The target is a nitroreductase family deazaflavin-dependent oxidoreductase from the Asgard group.

Target sequence: MSEKFKLNEKSIVARHQKGNVRFRKFTKQLNRIFSFLYRINLLPLFGVGRTMILLKTIGRKTGKKRTTPVLCRIFHTGELTLYSARGKKADWLRNILADEKKQTNIQKGFRRMKVEAKLVEPVEEREEHLKYWFENLDDAKYIFGYERDKHGDVTATEEFKKIAKSIEFIQLIPVK

Starting binder sequence: MDDEKFAKVFLYNLPKDMTEKQAKLMKQILVLAYFILNPDVSEEELKEFAEILKDIFDEIEEFRKS

This is the structural model for those sequences.
């Protein structure tokens, strides 16, 4: 009997999350550590800039500078693209969208640049991004529990469409 | 995404072609950074952090091989 694709039951994060209560103790510090090591170029020295950036935003409520490490990948459109599994609830995304020009500073690898953020719309385009991720990017198994050999083409399934409706993709366009 | 889930995803996305020596060095660097950012931390807590990092790196490597 073929195994049906289901979010959260198949992701490594869901399967292993409850087994490491000790790890929760340190998770707040890990974000501080990641931002620190990235900013001083130590993480980029190890090649981290291929899949991660620092977003340098202004807090919409406080006006204070915020630094947030986020994942990034090049998608089928050729654009450097971030995702938010929390949709528009993510604070870093809300902070960027509060900017009149939708602009923010980033660090990618050793380079620092200003970018403009563009949300991927409509949902059909988000489905194309999600399909590309499942087919071409190696962390889909870790994040979503998707395995091509096991699940086949899932793009017509309700689970896939549910993910595509809840996720935001954010293209980052360099500002000259 | 909660802090625990994000931290695991972040660690999973460290370069996959790191050698065994590079991964060991990365773990040591993470422990050193923890101390730098929390200078009052006890030696016992540093050891606990190091053990947890080892467990997570091992878990990620096991997952990548599966």
């Amino acid at each position: 009997m073929s195994e049906k694709f289901k979010l959260n039951e198949k992701s490594i994060v869901a399967r292993h999350q409850k087994g490491n209560v000790r790890f929760r103790k340190f998770t707040k510090q890990l974000n501080r550590i990641f931002s620190f090591l990235y900013r001083i170029n130590l993480l980029p020295l190890f090649g981290v800039g291929r899949t991660m950036i620092l977003l340098k935003t202004i807090g919409r409520k406080t006006g204070k500078k915020r630094t947030t490490p986020v994942l990034c990948r090049i998608f089928h459109t050729g654009e450097l693209t971030l995702y938010s599994a929390r949709g528009k609830k993510a604070d870093w995304l809300r902070n960027i969208l509060a900017d009149e020009k939708k602009q923010t500073n980033i660090q990618k690898g050793f380079r620092r640049m200003k970018v403009e953020a563009k949300l991927v719309e409509p949902v059909e385009e988000r489905e194309e991004h999600l399909k590309y991720w499942f087919e071409n990017l190696d962390d889909a198994k870790y994040i979503f529990g998707y395995e091509r050999d096991k699940h086949g083409d899932v793009t017509a399934t309700e689970e896939f469409k549910k993910i595509a409706k809840s996720i935001e993709f954010i293209q980052l366009i360099p500002v000259k | 995404m909660d802090d625990e889930k994000f931290a695991k995803v972040f660690l999973y996305n460290l370069p996959k072609d790191m050698t065994e020596k590079q991964a060991k060095l990365m773990k040591q660097i993470l422990v050193l950074a923890y101390f730098i950012l929390n200078p009052d931390v006890s030696e016992e807590e540093l050891k606990e952090f190091a053990e947890i990092l080892k467990d997570i790196f091992d878990e990620i490597e096991e997952f990548r091989k599966s």

All structures and changes in binding described here are computed predictions, not laboratory measurements.

## Step 1

D2N, A33I and F49L are made together. Binder Asp2 has no stable partner, Ala33 rests on target Ile33 and Leu37, and Phe49 on target Phe26, Leu30 and Ile33. With these replacements, the binder likely ranks far below its parent, the starting design. It cannot be placed reliably, so contacts offer no explanation.

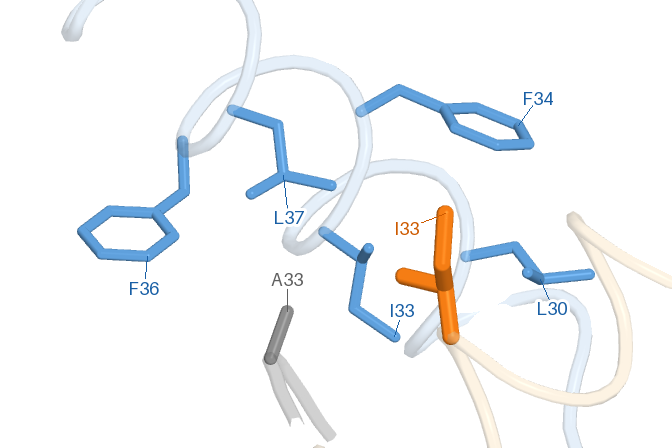
A33I overlaid on the parent's pose near target Ile33 and Leu37, with the old side chain gray, the new one orange and target residues blue. Only one of the repeated predictions is pictured each time, with dashes for its possible hydrogen bonds; the text goes by what most predictions agree on, which may be fewer bonds.

## Step 2

Next come E4D, Q22N and E48M. Binder Glu4 and Glu48 form salt bridges with target Arg24 and Lys25, respectively, while Gln22 grazes target Phe46. Binding is presumably much reduced. No dependable pose emerges, though shortening one acid and removing the other may weaken both bridges.

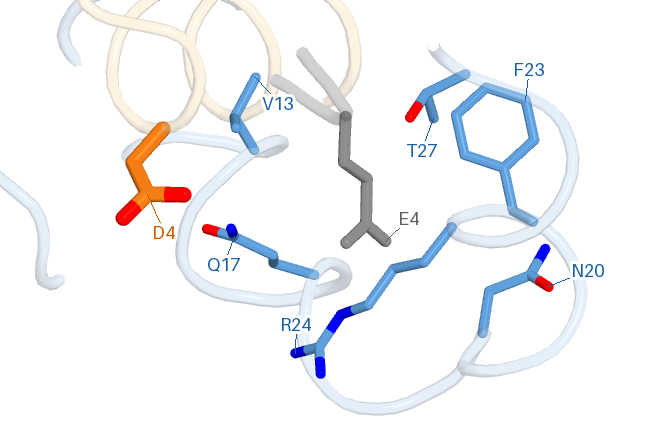
E4D overlaid on the parent's pose near target Phe23, Arg24 and Thr27.

## Step 3

This step combines K5Q, Q22R and E48D. Binder Lys5 contacts target Val13, Gln22 grazes target Phe46, and Glu48 meets target Lys25 and Phe26. The variant is predicted to engage the target more strongly, and becomes the parent. Gln5 only brushes its partner, but binder Arg22 settles against target Phe46, and Asp48 bridges target Arg22 as well as Lys25. Either added contact could contribute.

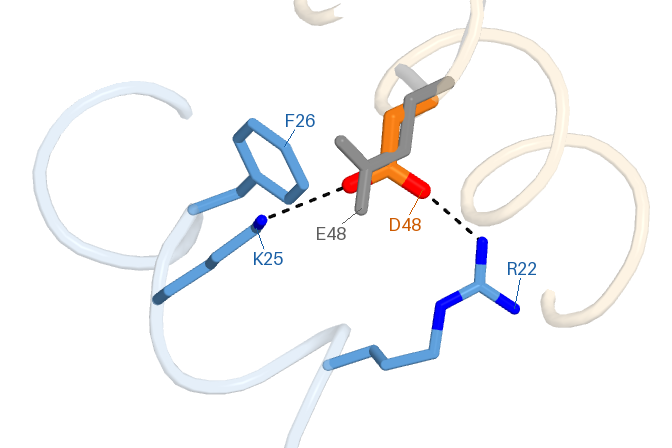
E48D with target Arg22, Lys25 and Phe26.

## Step 4

The replacements are F6Y, M18F and K47E. Binder Phe6 lies against target Asn31, Pro69, Val70 and Leu71, Met18 covers target Phe46, and Lys47 lacks a regular partner. Together they sharply reduce predicted affinity. Tyr6 retains only target Pro69, and Phe18 scarcely reaches target Phe46. Poorer packing at either site may be responsible.

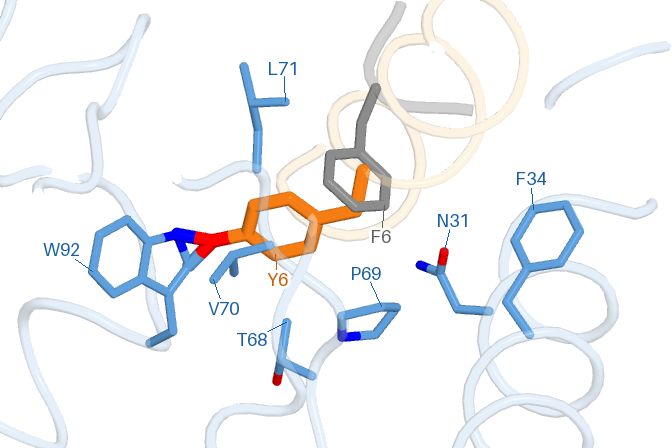
F6Y with target Asn31, Pro69, Val70 and Leu71.

## Step 5

L11D, R22K and I52L follow. Binder Leu11 touches target Phe34, Arg22 touches target Phe46, and Ile52 meets target Arg22, Phe23 and Phe26. The variant likely ranks far below the parent. Its pose is uncertain, but putting a carboxylate where leucine met an aromatic ring is a plausible cost.

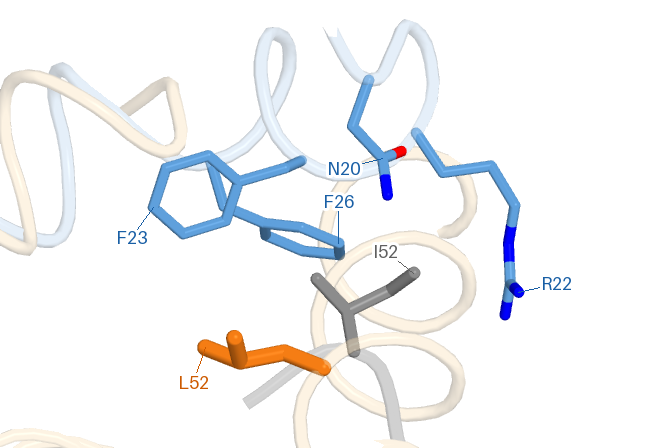
I52L overlaid on the parent's pose near target Arg22, Phe23 and Phe26.

## Step 6

Here F10W accompanies L25F and S66A. Binder Phe10 contacts target Phe34 and Met52, Leu25 contacts target Phe46, and Ser66 makes a backbone hydrogen bond to target Lys141. Binding is presumably reduced. Those contacts all persist, and Trp10 adds target Pro69 and Leu71, while binder Phe6 loses target Asn31. The contacts do not clearly explain the decline.

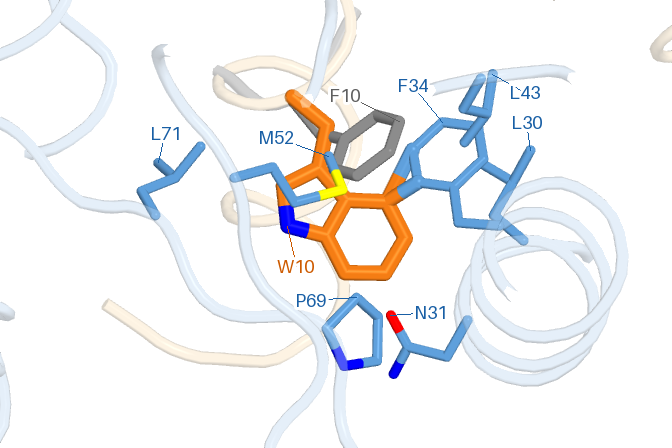
F10W with target Phe34, Met52, Pro69 and Leu71.

## Step 7

Q5F, L25F and A33V each enlarge a side chain. Binder Gln5 brushes target Val13, Leu25 meets target Phe46, and Ala33 faces target Ile33 and Leu37. The variant is modelled to engage the target far less strongly than the parent. Phe5 reaches target Val13, Tyr83 and Ile143, and the other two keep their partners. However, binder Ile29 and Ile36 lose target Phe46 and Phe36, suggesting that added bulk unsettles the second helix.

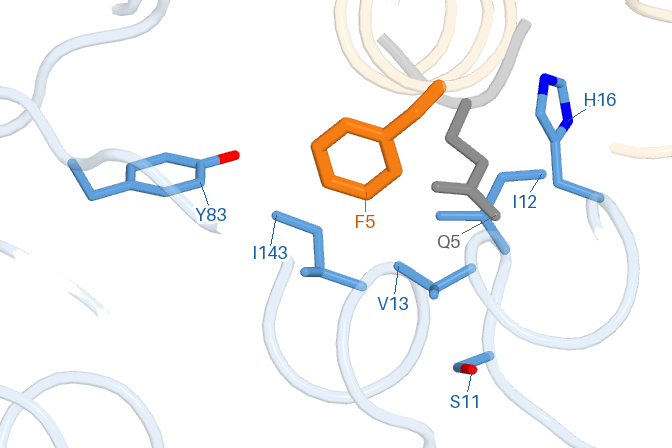
Q5F with target Val13, Tyr83 and Ile143.

## Step 8

The next set is N13G, I36R and F49L. Binder Asn13 hydrogen-bonds to target Thr51 and Asp139, Ile36 contacts target Phe36, and Phe49 spans target Phe26, Leu30 and Ile33. The set greatly reduces expected affinity. The pose moves: Gly13 keeps only the backbone bond to target Thr51, Arg36 finds no stable partner, and Leu49 loses target Ile33. Each loss could matter, and glycine may also destabilize the first helix.

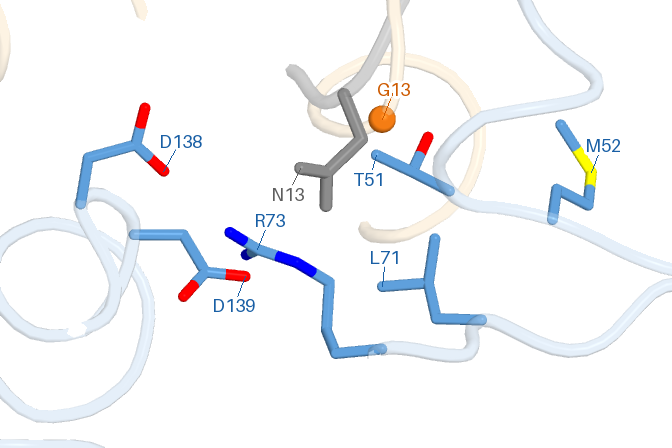
N13G with target Thr51 and Asp139.

## Step 9

Y12V, E51Q and I52V are applied. Binder Tyr12 lies on target Asp139 and Tyr142, Glu51 pairs with target Arg22, and Ile52 touches target Arg22, Phe23 and Phe26. The binder likely ranks below the parent. In a shifted pose, Val12 adds target Leu71 and Ile143, but Gln51 forfeits the salt bridge and Val52 loses target Phe23. These losses may outweigh the new packing.

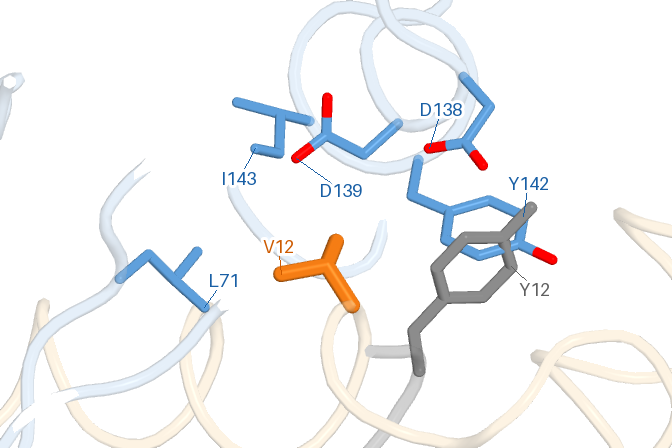
Y12V with target Leu71, Asp139, Tyr142 and Ile143.

## Step 10

This step introduces F6L, K16F and F63W. Binder Phe6 contacts target Asn31 and Pro69 through Leu71, Lys16 pairs with target Asp138, and Phe63 meets target Lys141 and Tyr142. Binding is presumably reduced. Phe16 and Trp63 gain neighbours, but the salt bridge disappears and Leu6 touches only target Thr68. The added aromatic surface apparently does not compensate.

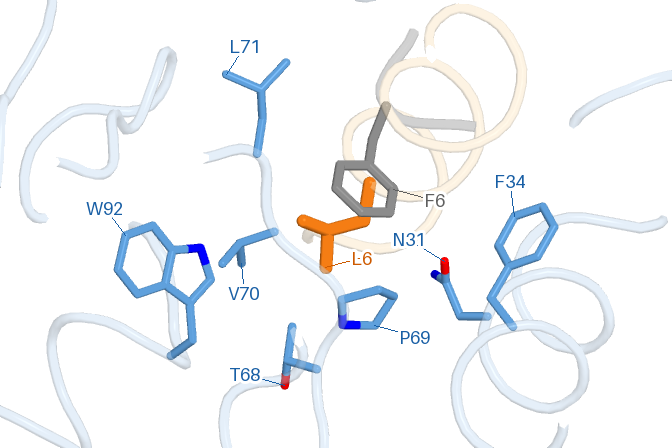
F6L with target Thr68, Pro69, Val70 and Leu71.

## Step 11

L37F and E45Q are combined with F49L. Binder Leu37 contacts target Arg32, Ile33 and Phe36, Glu45 touches target Phe26, and Phe49 spans target Phe26, Leu30 and Ile33. The variant is expected to engage the target much less strongly than the parent. Phe37 loses target Arg32, Gln45 makes little contact, and Leu49 retains only target Phe26. All three variants containing F49L fare poorly, suggesting that the ring matters, although none isolates it.

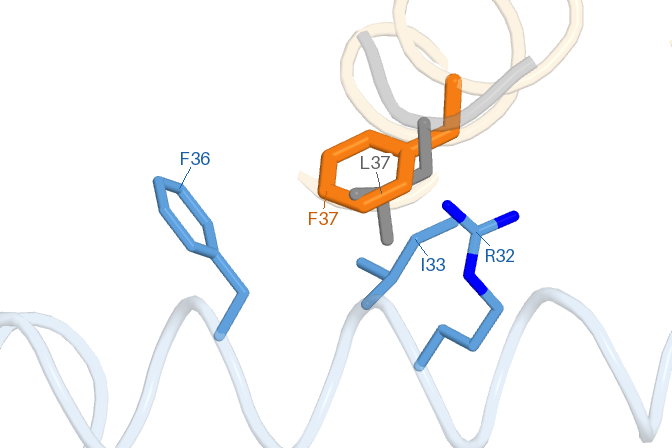
L37F with target Arg32, Ile33 and Phe36.

## Step 12

The replacements are K8M, F10Y and I56W. Binder Lys8 touches target Phe23 and Tyr142, Phe10 meets target Phe34 and Met52, and Ile56 rests on target Phe23. The combination reduces computed affinity. Met8 and Trp56 retain target Phe23, and Tyr10 hydrogen-bonds to target Asn31 and the Pro69 backbone. Binder Phe6 loses those same two residues, so positions 6 and 10 may compete for space.

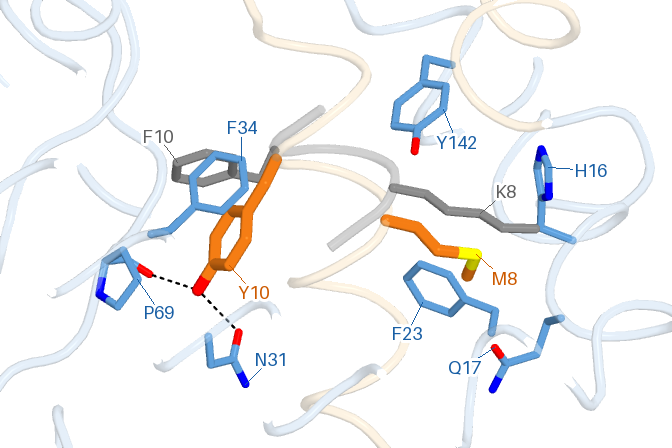
F10Y and K8M with target Phe23, Asn31, Phe34, Pro69 and Tyr142.

## Step 13

Q5H, K8E and E45A come next. Binder Gln5 grazes target Val13, Lys8 contacts target Phe23 and Tyr142, and Glu45 touches target Phe26. The variant likely ranks far below the parent. His5 skims target His16, Ala45 loses steady contact, and Glu8 pairs with target Arg15. The pose shifts and binder Glu4 loses its bridge to target Arg24, perhaps because the charge reversal redirects the first helix.

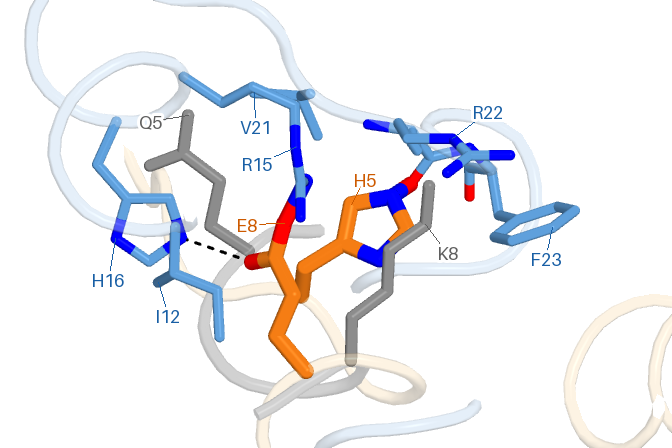
Q5H and K8E near target Ile12, Arg15 and His16, with the parent overlaid on the new pose.

## Step 14

F6Y, A7L and F10M all lie in the first helix. Binder Phe6 contacts target Asn31 and Pro69 through Leu71, Ala7 touches target Phe23, and Phe10 meets target Phe34 and Met52. Binding is presumably enhanced, and this variant becomes the parent.

Tyr6 hydrogen-bonds to the backbone of target Leu71 and Tyr83. Leu7 extends across target Phe23, Thr27, Leu30 and Phe34, while Met10 adds target Pro69 through Leu71. Tyr6 lacks these bonds in step 4, so its effect seems to depend on the accompanying residues. A flexible methionine one turn away may leave it room that phenylalanine does not.

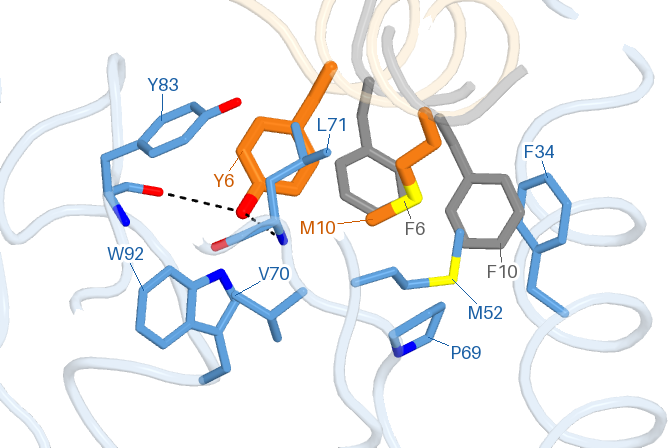
F6Y and F10M with target Phe34, Met52, Pro69, Leu71 and Tyr83.

## Step 15

R22K, Y34W and F49G are made on the new parent. Binder Arg22 contacts target Phe46, Tyr34 meets target Phe26, Gln29 and Ile33, and Phe49 spans target Phe26, Leu30 and Ile33. The variant is predicted to engage the target far less strongly. Lys22 keeps its partner, Trp34 exchanges target Gln29 for Lys25, and Gly49 has no lasting contact. Losing the ring probably leaves a cavity and loosens the third helix.

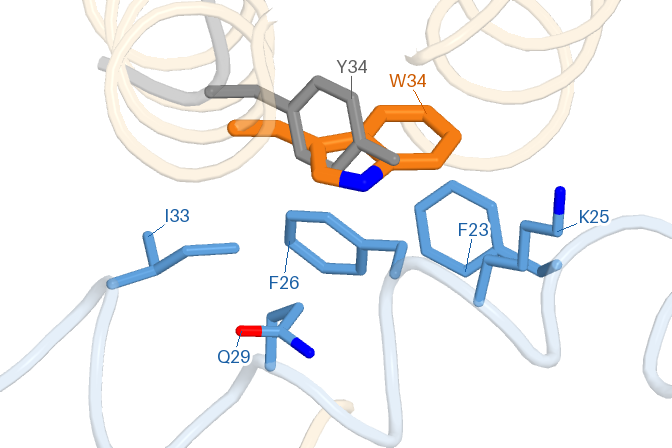
Y34W with target Lys25, Phe26, Gln29 and Ile33.

## The resulting design

The best design comes from step 14 and is predicted to bind far better than the start. It carries K5Q, Q22R and E48D from step 3, together with F6Y, A7L and F10M.

Final sequence: MDDEQYLKVMLYNLPKDMTEKRAKLMKQILVLAYFILNPDVSEEELKDFAEILKDIFDEIEEFRKS

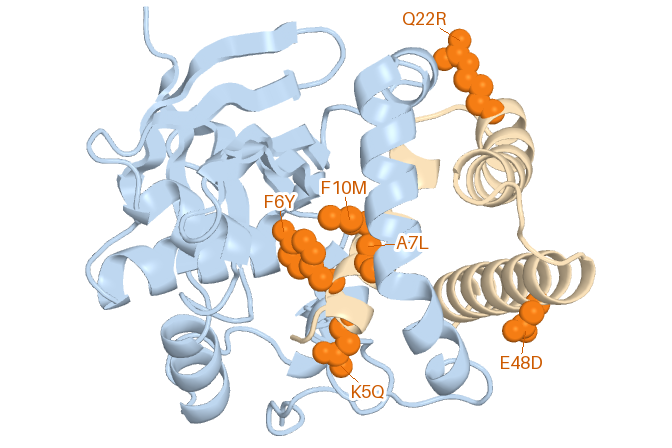
The final complex, with the target pale blue, the binder pale orange and side chains that differ from the start as orange spheres.

The predictions favor a closely fitted hydrophobic face along the target helix running from Phe23 to Leu37, supplied by binder Leu7, Leu11, Ala33, Tyr34, Ile36, Leu37, Phe49 and Ile52. Binder Met18, Arg22, Leu25, Met26 and Ile29 surround target Phe46. At the target strand bearing Leu71, they favor a hydrogen-bonding tyrosine at binder position 6 together with a flexible, nonpolar side chain at 10. Around this core they favor complementary polar groups: acids at binder positions 4 and 48 for target Arg24 and Lys25, and binder Asn13 and Lys16 for target Asp139 and Asp138.

The predictions disfavor combinations that shrink binder Phe49, put charge at 11 or 36, enlarge 10, 25 or 33, or introduce glycine into a helix. Because every step changes three residues, these preferences are inferences from groups of replacements. Across those groups, new contacts often bring no predicted gain when established ones are displaced.